Substitutions in a minibinder against the response regulator DivK

The surface that this binder covers lies on the polar-differentiation response regulator DivK from Planctomycetia. It combines a helix face, where leucines and an isoleucine sit among polar and charged side chains, with neighboring loops that present a tyrosine and a proline.

Target sequence, possibly one domain of the protein: MASPPSRSPDAPARNSRVLIVDDNKDLALSLARLLSILGYEVRTEFDGARGIEAAREFQPRAILLDIGLPRIDGYQVARTLRDEGLNMLIIAISGYGQEEDRRRSQQAGMDHHVTKPVDVKTIASLIGDPA

Starting binder, a helical chain of 82 residues: MSAEEFLAEVKEQAKKYGLSEEEFRMIFLNFLLYFVKNASTKAEIRRLLRLLDRFAREHGLSKEARREYRRVKRAARRRLAQ

In silico complex, binder last:
Amino acid sequence: MASPPSRSPDAPARNSRVLIVDDNKDLALSLARLLSILGYEVRTEFDGARGIEAAREFQPRAILLDIGLPRIDGYQVARTLRDEGLNMLIIAISGYGQEEDRRRSQQAGMDHHVTKPVDVKTIASLIGDPA
Amino acid sequence: MSAEEFLAEVKEQAKKYGLSEEEFRMIFLNFLLYFVKNASTKAEIRRLLRLLDRFAREHGLSKEARREYRRVKRAARRRLAQ
């Protein structure tokens, strides 16, 4: 009836998956490479609709979410994910020189806000070390 | 954080984590292109161009990196003409 106790591997206590949603492809891919060498498993998407789909499929620990996405902007992405009950960490990213709207970010369910350029040390401090 | 400080951090991380020289070049140039496209002033664009020239002298340019270097130059020239 009872199975033997599972092996107790040091399975990660937390996943290391990070989703980047940013329509600037070269920038997103460069950030993804830097995070990957730090040990995160990274997926990139280049528009809001695909970002939402990826969040469902990939179930990331954190999303680095550009606010200024065309068509479906970052506020809409975050709101959609929260309305669906997804609770991963959402780090809003505003463009260089853009002003943050703190109230709007909070109302959309974003947890942190970072201005570009996005530094991997800052990201790591917000997400926690990869497993 | 200024563009210069950010790019210095990219260089530090590339060294620390053992990025190949080519990976480092491409990442550096991609971020530099971003900064040129989004700079607030022409003075900042000129500073970024000086950084680009220093980068090219210090790290050289592969065939692929030379293409990105030209993209940065074109973007800067366009912004300075506005």

Every structure and binding effect described here is a computational prediction, not a measurement. Each step alters the parent sequence, meaning the best design so far, and is compared with it. Substituted residues always belong to the binder.

The first step puts histidine in place of Tyr17, which lies in helix 1 against the target's Ile37 and Leu38. Under this substitution, predicted affinity moves downward. The variant has no reliable docked structure, so its contacts cannot be read. A smaller, more polar ring may cover these greasy side chains less well, at least in this sequence.

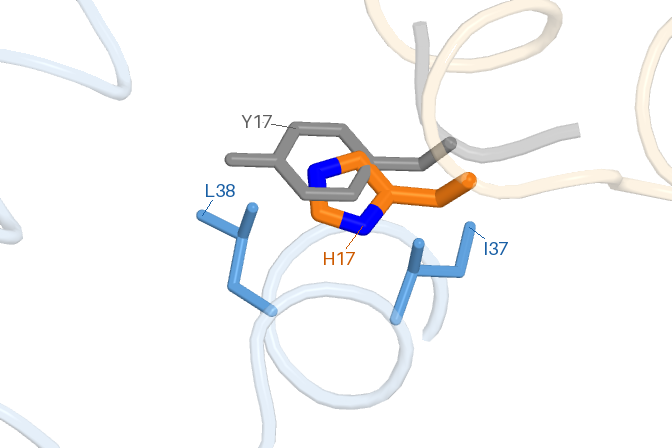
Histidine in place of Tyr17 near target Ile37 and Leu38, with the old side chain gray, the new one orange and target residues blue. These views use one predicted model apiece and draw its polar contacts as dashes; only those that persist from model to model count as bonds in the text.

Step 2 puts aspartate in place of Glu9 in helix 1 and glutamine in place of Glu23 in helix 2. The glutamates form salt bridges with target Lys121 and Arg33, respectively, though Glu9 also sits near the like-charged target Asp119. If both substitutions are made, the binder is expected to bind far worse. No dependable complex emerges. Shortening one acid and neutralizing the other could weaken both bridges, but their effects cannot be separated.

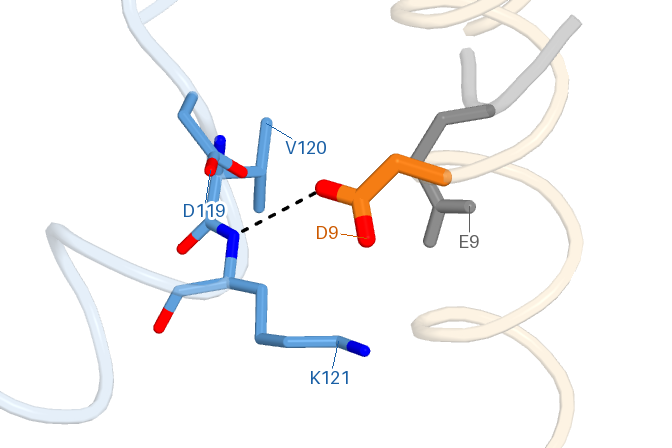
Aspartate in place of Glu9, with target Asp119, Val120 and Lys121.

Step 3 brings lysine in place of Tyr17, glutamine in place of Ile27, histidine in place of Tyr34 and valine in place of Ala39. Tyr17 covers target Ile37 and Leu38. In helix 2, Ile27 rests on target Ser30, Arg33 and Leu34, while Tyr34 meets target Leu27 and Tyr96 and hydrogen-bonds to the latter's backbone. Ala39, in a loop, has no steady contact. The bottom line is much poorer predicted binding. The binder's placement becomes uncertain, plausibly because three packing residues turn more polar at once.

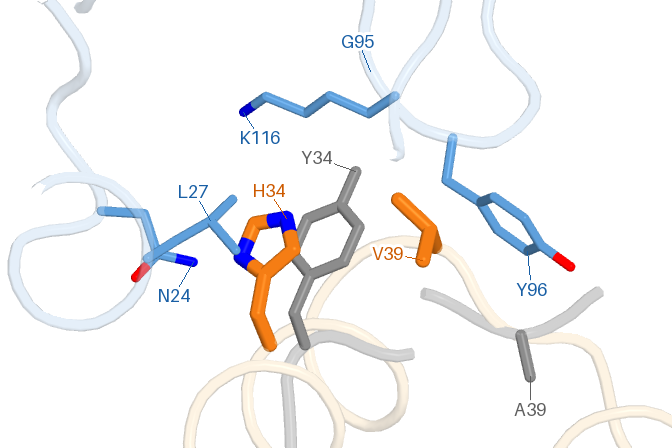
Histidine in place of Tyr34 and valine in place of Ala39, overlaid on the parent's pose near target Leu27 and Tyr96.

Step 4 has glutamine in place of Glu9, tyrosine in place of Ile27, arginine in place of Phe31 and leucine in place of Ala39. Besides the positions already met, this involves Phe31, in helix 2, which lies on target Leu27, Ser30 and Leu34. This variant's affinity is estimated to be lower than the parent's. It has no trustworthy binding geometry. Arginine is a reasonable suspect, since burying a charge among leucines is costly, but it is not tested alone.

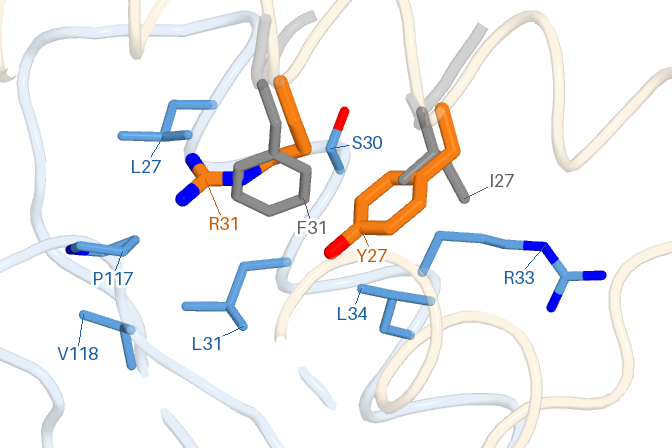
Arginine in place of Phe31 and tyrosine in place of Ile27, overlaid on the parent's pose near target Leu27, Ser30 and Leu34.

Step 5 puts phenylalanine in place of Tyr34, removing only the hydroxyl from the residue that touches target Leu27 and Tyr96. Applied to the parent sequence, this strongly disfavors binding in the model. No convincing arrangement is found. This particular sequence may depend on the hydrogen bond to the backbone of target Tyr96.

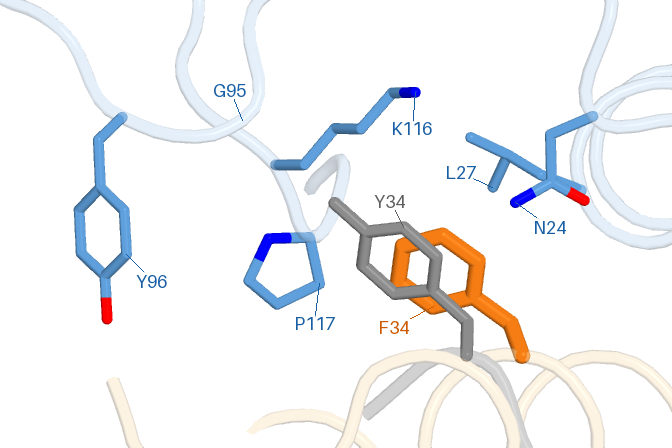
Phenylalanine in place of Tyr34, with target Leu27, Tyr96, Lys116 and Pro117.

Step 6 puts serine in place of Phe35, the helix 2 ring lying against target Tyr96 and Pro117. Under this substitution, computed affinity moves sharply downward, and the docking becomes unreliable. Aromatic rings stack well on proline, and a small polar serine probably cannot supply that surface.

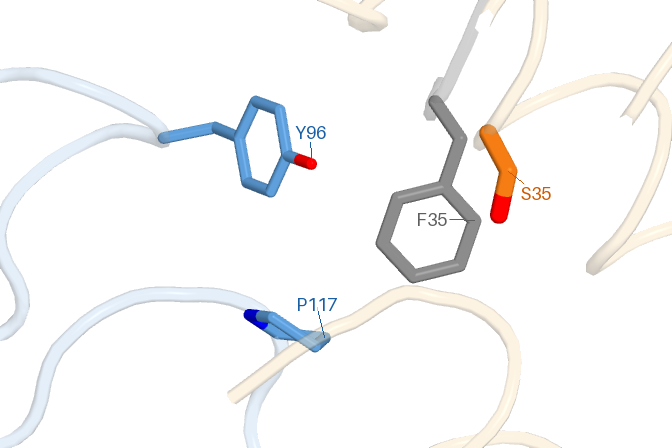
Serine in place of Phe35, overlaid on the parent's pose near target Tyr96 and Pro117.

Step 7 puts glutamate in place of Phe6, which reaches target Pro117 from helix 1. If this substitution is made, the binder is predicted to bind much worse. Its position on the target is unresolved. The likely costs are a lost ring and a new negative charge near target Asp119.

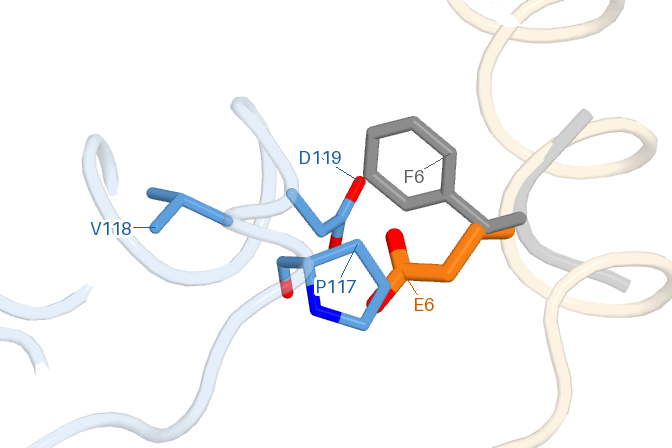
Glutamate in place of Phe6, overlaid on the parent's pose near target Pro117, Val118 and Asp119.

Step 8 combines histidine in place of Tyr17, over target Ile37 and Leu38, with phenylalanine in place of Tyr34, by target Leu27 and Tyr96. The bottom line is greatly improved predicted binding, and this becomes the parent sequence. His17 keeps both neighbors and adds a hydrogen bond to the backbone of target Ile37. Phe34 gives up its hydrogen bond but extends its packing to target Lys116 and Pro117. The binder's Val10 now meets target Leu34, its Leu19 meets target Arg33, and its Glu9 is no longer close to target Asp119. Each substitution loses on its own, so the gain belongs to the pair, perhaps because together they let the binder settle slightly differently.

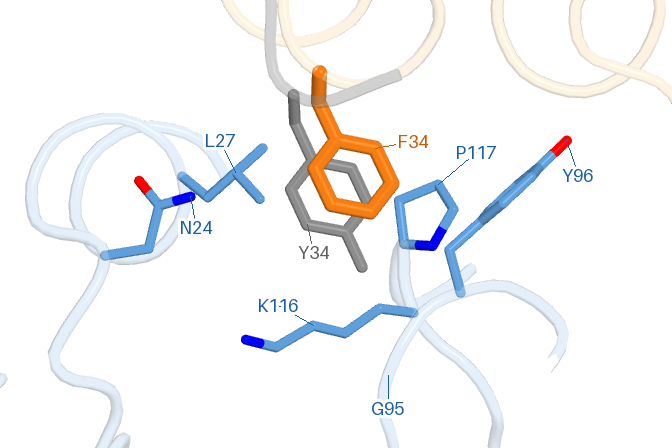
Phenylalanine in place of Tyr34, with target Leu27, Tyr96, Lys116 and Pro117.

Step 9 puts arginine in place of Gln13 and aspartate in place of Ala14, both in helix 1. Gln13 grazes target Ile37, Leu38, Val120 and Lys121, and Ala14 just reaches target Ile37. The variant's affinity is estimated to be far below the parent's, with no credible complex. Even lightly touching positions may resist charge when their surroundings are mostly hydrophobic.

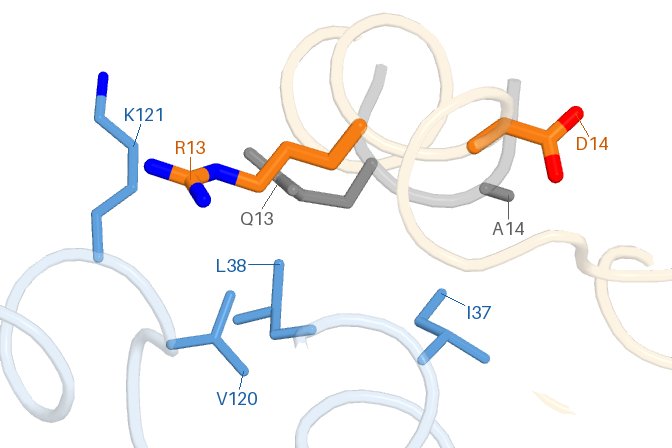
Arginine in place of Gln13 and aspartate in place of Ala14, overlaid on the parent's pose near target Ile37, Leu38 and Val120.

Step 10 puts proline in place of Ser20, a loop residue with no regular target contact. Applied to the parent sequence, it favors binding in the prediction and is carried forward. Pro20 only brushes target Arg33, which hardly explains the gain. Proline restricts the backbone, so it may steady the loop leading into helix 2.

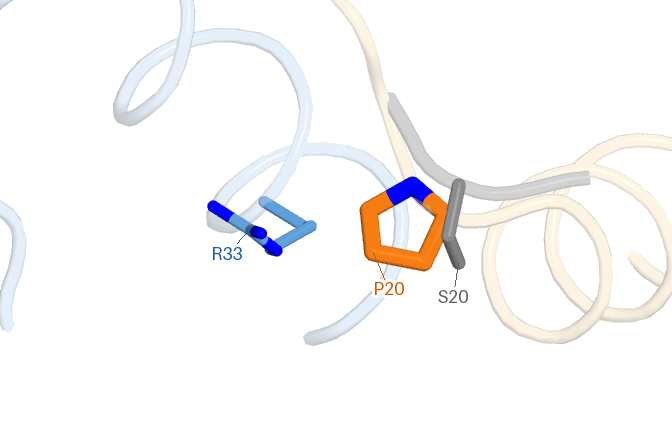
Proline in place of Ser20, with target Arg33.

Step 11 brings glutamine in place of Phe6, leucine in place of His17, isoleucine in place of Phe31 and aspartate in place of Asn38. By now Phe6 spans target Pro117, Val118 and Asp119, and Phe31 reaches target Pro117 as well as the helix face. His17 holds the backbone of target Ile37, and Asn38, in helix 2, touches target Tyr96. Under these substitutions, modelled affinity falls steeply. No firm placement remains, and the loss of three rings, one with a hydrogen bond, is a plausible collective cause.

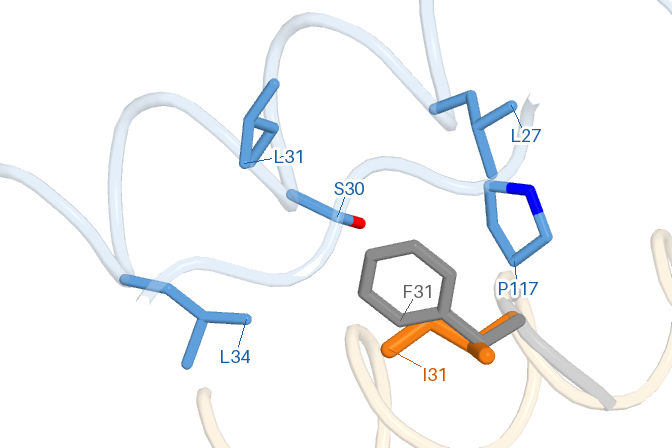
Isoleucine in place of Phe31, overlaid on the parent's pose near target Leu27, Leu34 and Pro117.

Step 12 puts tryptophan in place of Phe31, which contacts target Leu27, Ser30, Leu34 and Pro117. If this substitution is made, the binder is expected to bind worse. Trp31 keeps target Leu27 and Pro117 and hydrogen-bonds to target Ser30, but loses target Leu34. The binder's Phe34 also leaves target Pro117, while helix 1 picks up peripheral contacts and brings Glu9 near target Asp119. The double ring seems too bulky to preserve the central packing.

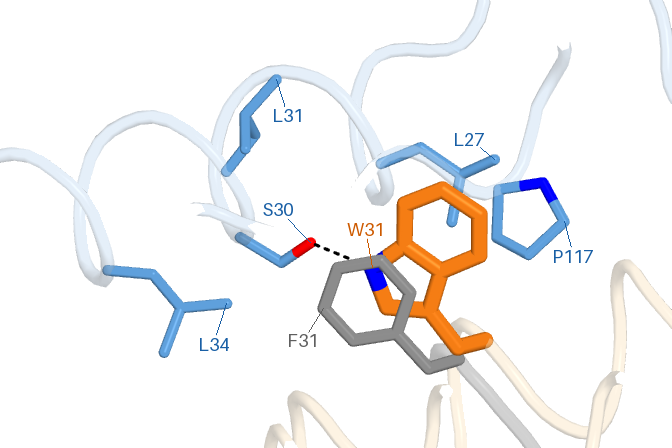
Tryptophan in place of Phe31, with target Leu27, Ser30, Leu34 and Pro117.

Step 13 puts glutamate in place of Val10, the helix 1 residue resting on target Leu34. The bottom line is far poorer predicted binding, without a well-defined complex. A carboxylate pressed against leucine would likely shed water and gain no partner in return.

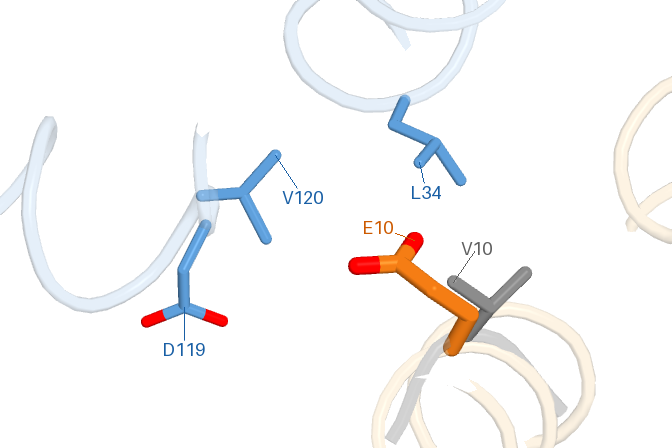
Glutamate in place of Val10, overlaid on the parent's pose near target Leu34, Asp119 and Val120.

Step 14 puts tryptophan in place of Glu9, the partner of target Lys121, and methionine in place of Phe35, which sits on target Pro117. This variant's affinity is estimated to be much lower than the parent's. The model cannot place it securely. Losing the salt bridge, trading a flat ring for a flexible chain, or both could be responsible.

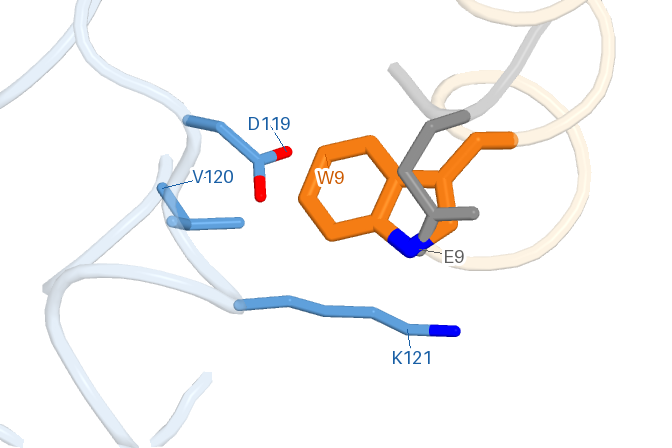
Tryptophan in place of Glu9, overlaid on the parent's pose near target Asp119, Val120 and Lys121.

Step 15 has tyrosine in place of Glu9, valine in place of Gln13, and tryptophan in place of both Asn30 and Phe34. Asn30, in helix 2, touches target Asp26 and hydrogen-bonds to target Ser30. Phe34 fits among target Leu27, Tyr96, Lys116 and Pro117, while Glu9 and Gln13 lie toward target Lys121. Applied to the parent sequence, the set strongly disfavors predicted binding. No reliable structure results, perhaps because the large rings crowd the interface while polar links disappear.

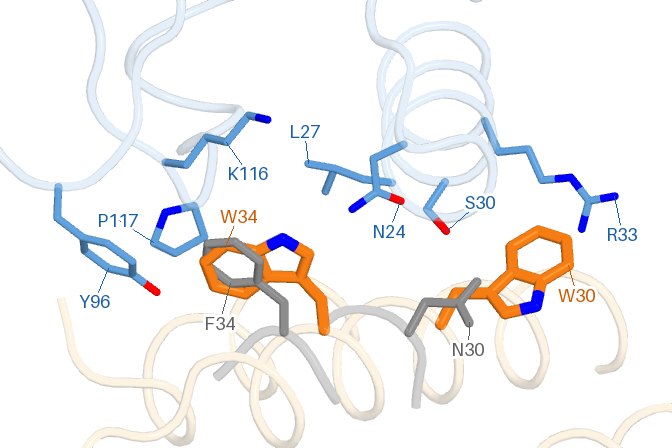
Tryptophan in place of Phe34 and Asn30, with target Leu27, Ser30, Tyr96 and Pro117.

Step 16 puts leucine in place of Met1, which skims target Asp119 from the binder's tip. Under this substitution, predicted affinity essentially does not move, and the parent sequence stays. Leu1 lies more fully against target Asp119, but a nonpolar group probably gains little from an aspartate at the rim.

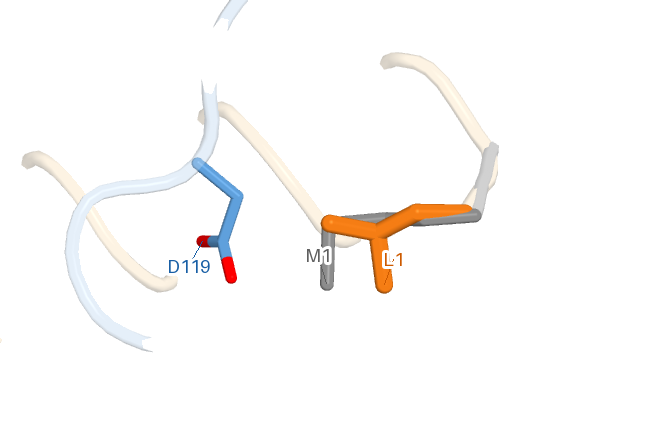
Leucine in place of Met1, with target Asp119.

Step 17 brings leucine in place of Gln13, tyrosine in place of both Phe28 and Phe31, and lysine in place of Glu68. Gln13 grazes target Ile37, Leu38 and Lys121, Phe28 in helix 2 has no steady contact, and Phe31 spans target Leu27, Ser30, Leu34 and Pro117. Glu68, in helix 4, sits near the like-charged target Asp26. If these substitutions are made, the binder is predicted to bind better, and all four are kept. Lys68 forms a salt bridge with target Asp26, Tyr31 preserves its predecessor's contacts, Leu13 lightly touches target Ile37, Leu38 and Val120, and Tyr28 stays out of contact. The binder's Leu19 leaves target Ile37, and its Glu9 again nears target Asp119. Turning repulsion into attraction is an appealing explanation, though no variant isolates it.

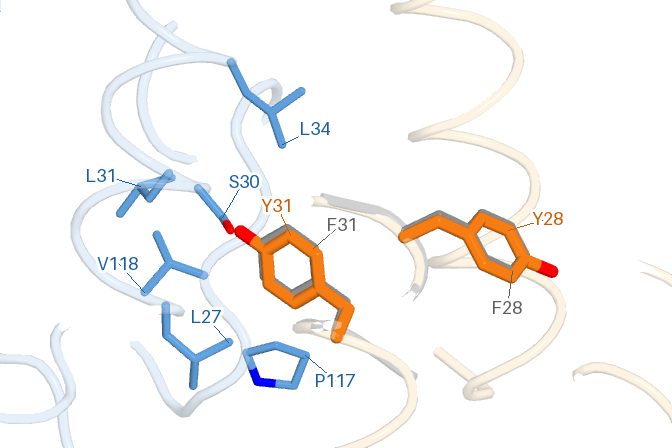
Tyrosine in place of Phe31 and Phe28, with target Leu27, Ser30, Leu34 and Pro117.

Step 18 has arginine in place of Phe6, threonine in place of Val10, phenylalanine in place of Leu13 and arginine in place of Lys68. The old residues meet, in order, the target's Pro117 loop, its Leu34, the edge of its Ile37 patch and its Asp26. The bottom line is much poorer computed binding. Arg6 trades packing for a hydrogen bond to the backbone of target Pro117, and Thr10 loses contact. Phe13 packs on target Leu34, Ile37, Leu38 and Val120, and Arg68 keeps the salt bridge. However, the binder's His17 loses its hydrogen bond and target Leu38, and its Tyr31 loses target Leu34. The new contacts apparently cannot repay the disrupted ones.

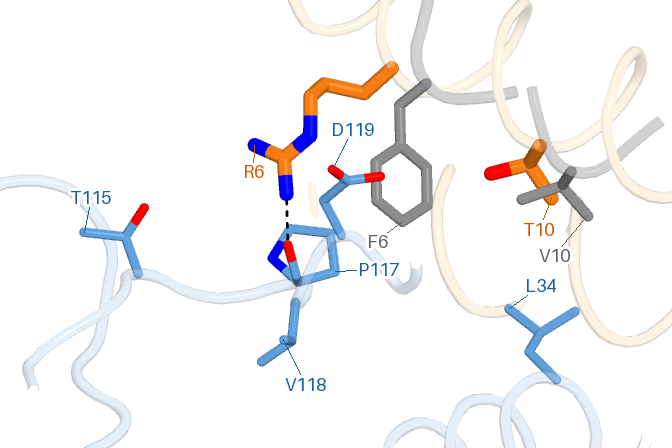
Arginine in place of Phe6 and threonine in place of Val10, with target Leu34, Pro117, Val118 and Asp119.

Step 19 puts tyrosine in place of His17, threonine in place of Glu23, valine in place of Ile45 and glutamate in place of Lys68. His17 bonds to the backbone of target Ile37, Glu23 and Lys68 pair with target Arg33 and Asp26, and Ile45, in helix 3, has no steady contact. The variant's affinity is estimated to be lower than the parent's. Tyr17 and Thr23 still pack on the same neighbors, but the hydrogen bond and both salt bridges vanish, and the binder's Val10 leaves target Leu34. These losses probably share the blame.

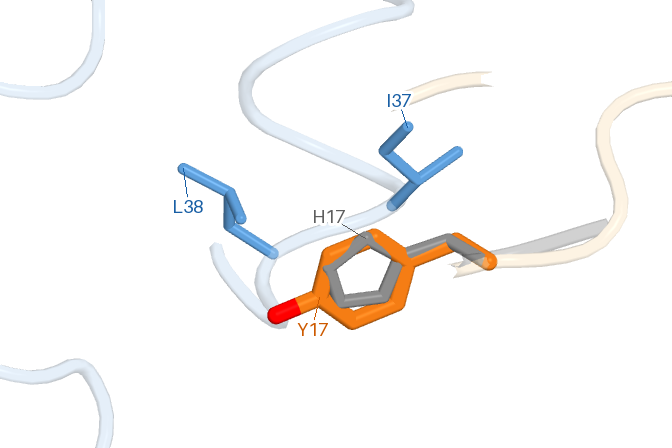
Tyrosine in place of His17, with target Ile37 and Leu38.

The best design overall is the one from step 17. It carries Leu13, His17, Pro20, Tyr28, Tyr31, Phe34 and Lys68, has a confidently modelled interface, and is predicted to bind far better than the starting binder.

Final sequence: MSAEEFLAEVKELAKKHGLPEEEFRMIYLNYLLFFVKNASTKAEIRRLLRLLDRFAREHGLSKEARRKYRRVKRAARRRLAQ

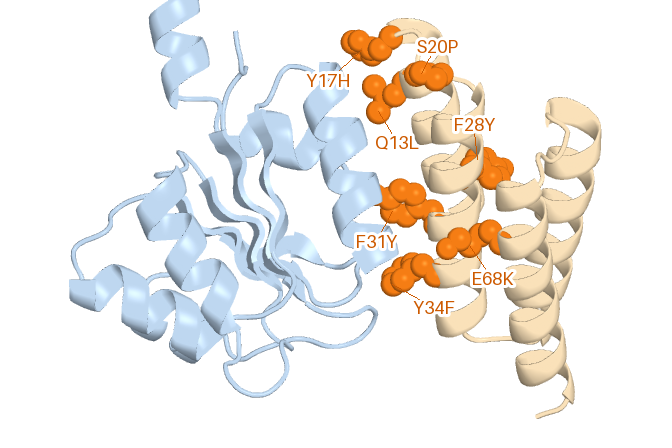
The final complex, with the target pale blue, the binder pale orange and the side chains that differ from the start as orange spheres.

The predictions favor a binder that covers the target's Leu27, Leu34 and Pro117 with well-fitted hydrophobic groups. In the binder, that means phenylalanine at 6 and 35, valine at 10, isoleucine at 27, and a single aromatic ring at 31, where tryptophan fares worse. Histidine at 17 and phenylalanine at 34 are favored as a pair, with the histidine bonding to the backbone of target Ile37, and proline is favored in the loop at 20.

Around that core, the favored design matches the target's polar groups: binder Glu23 faces target Arg33, binder Asn30 bonds to target Ser30, and binder Lys68 and Arg71 face target Asp26, although none of these is tested singly. The predictions argue against charge at binder positions 6 and 10, a small polar residue at 35, and extra bulk or peripheral contacts bought at the expense of the central packing.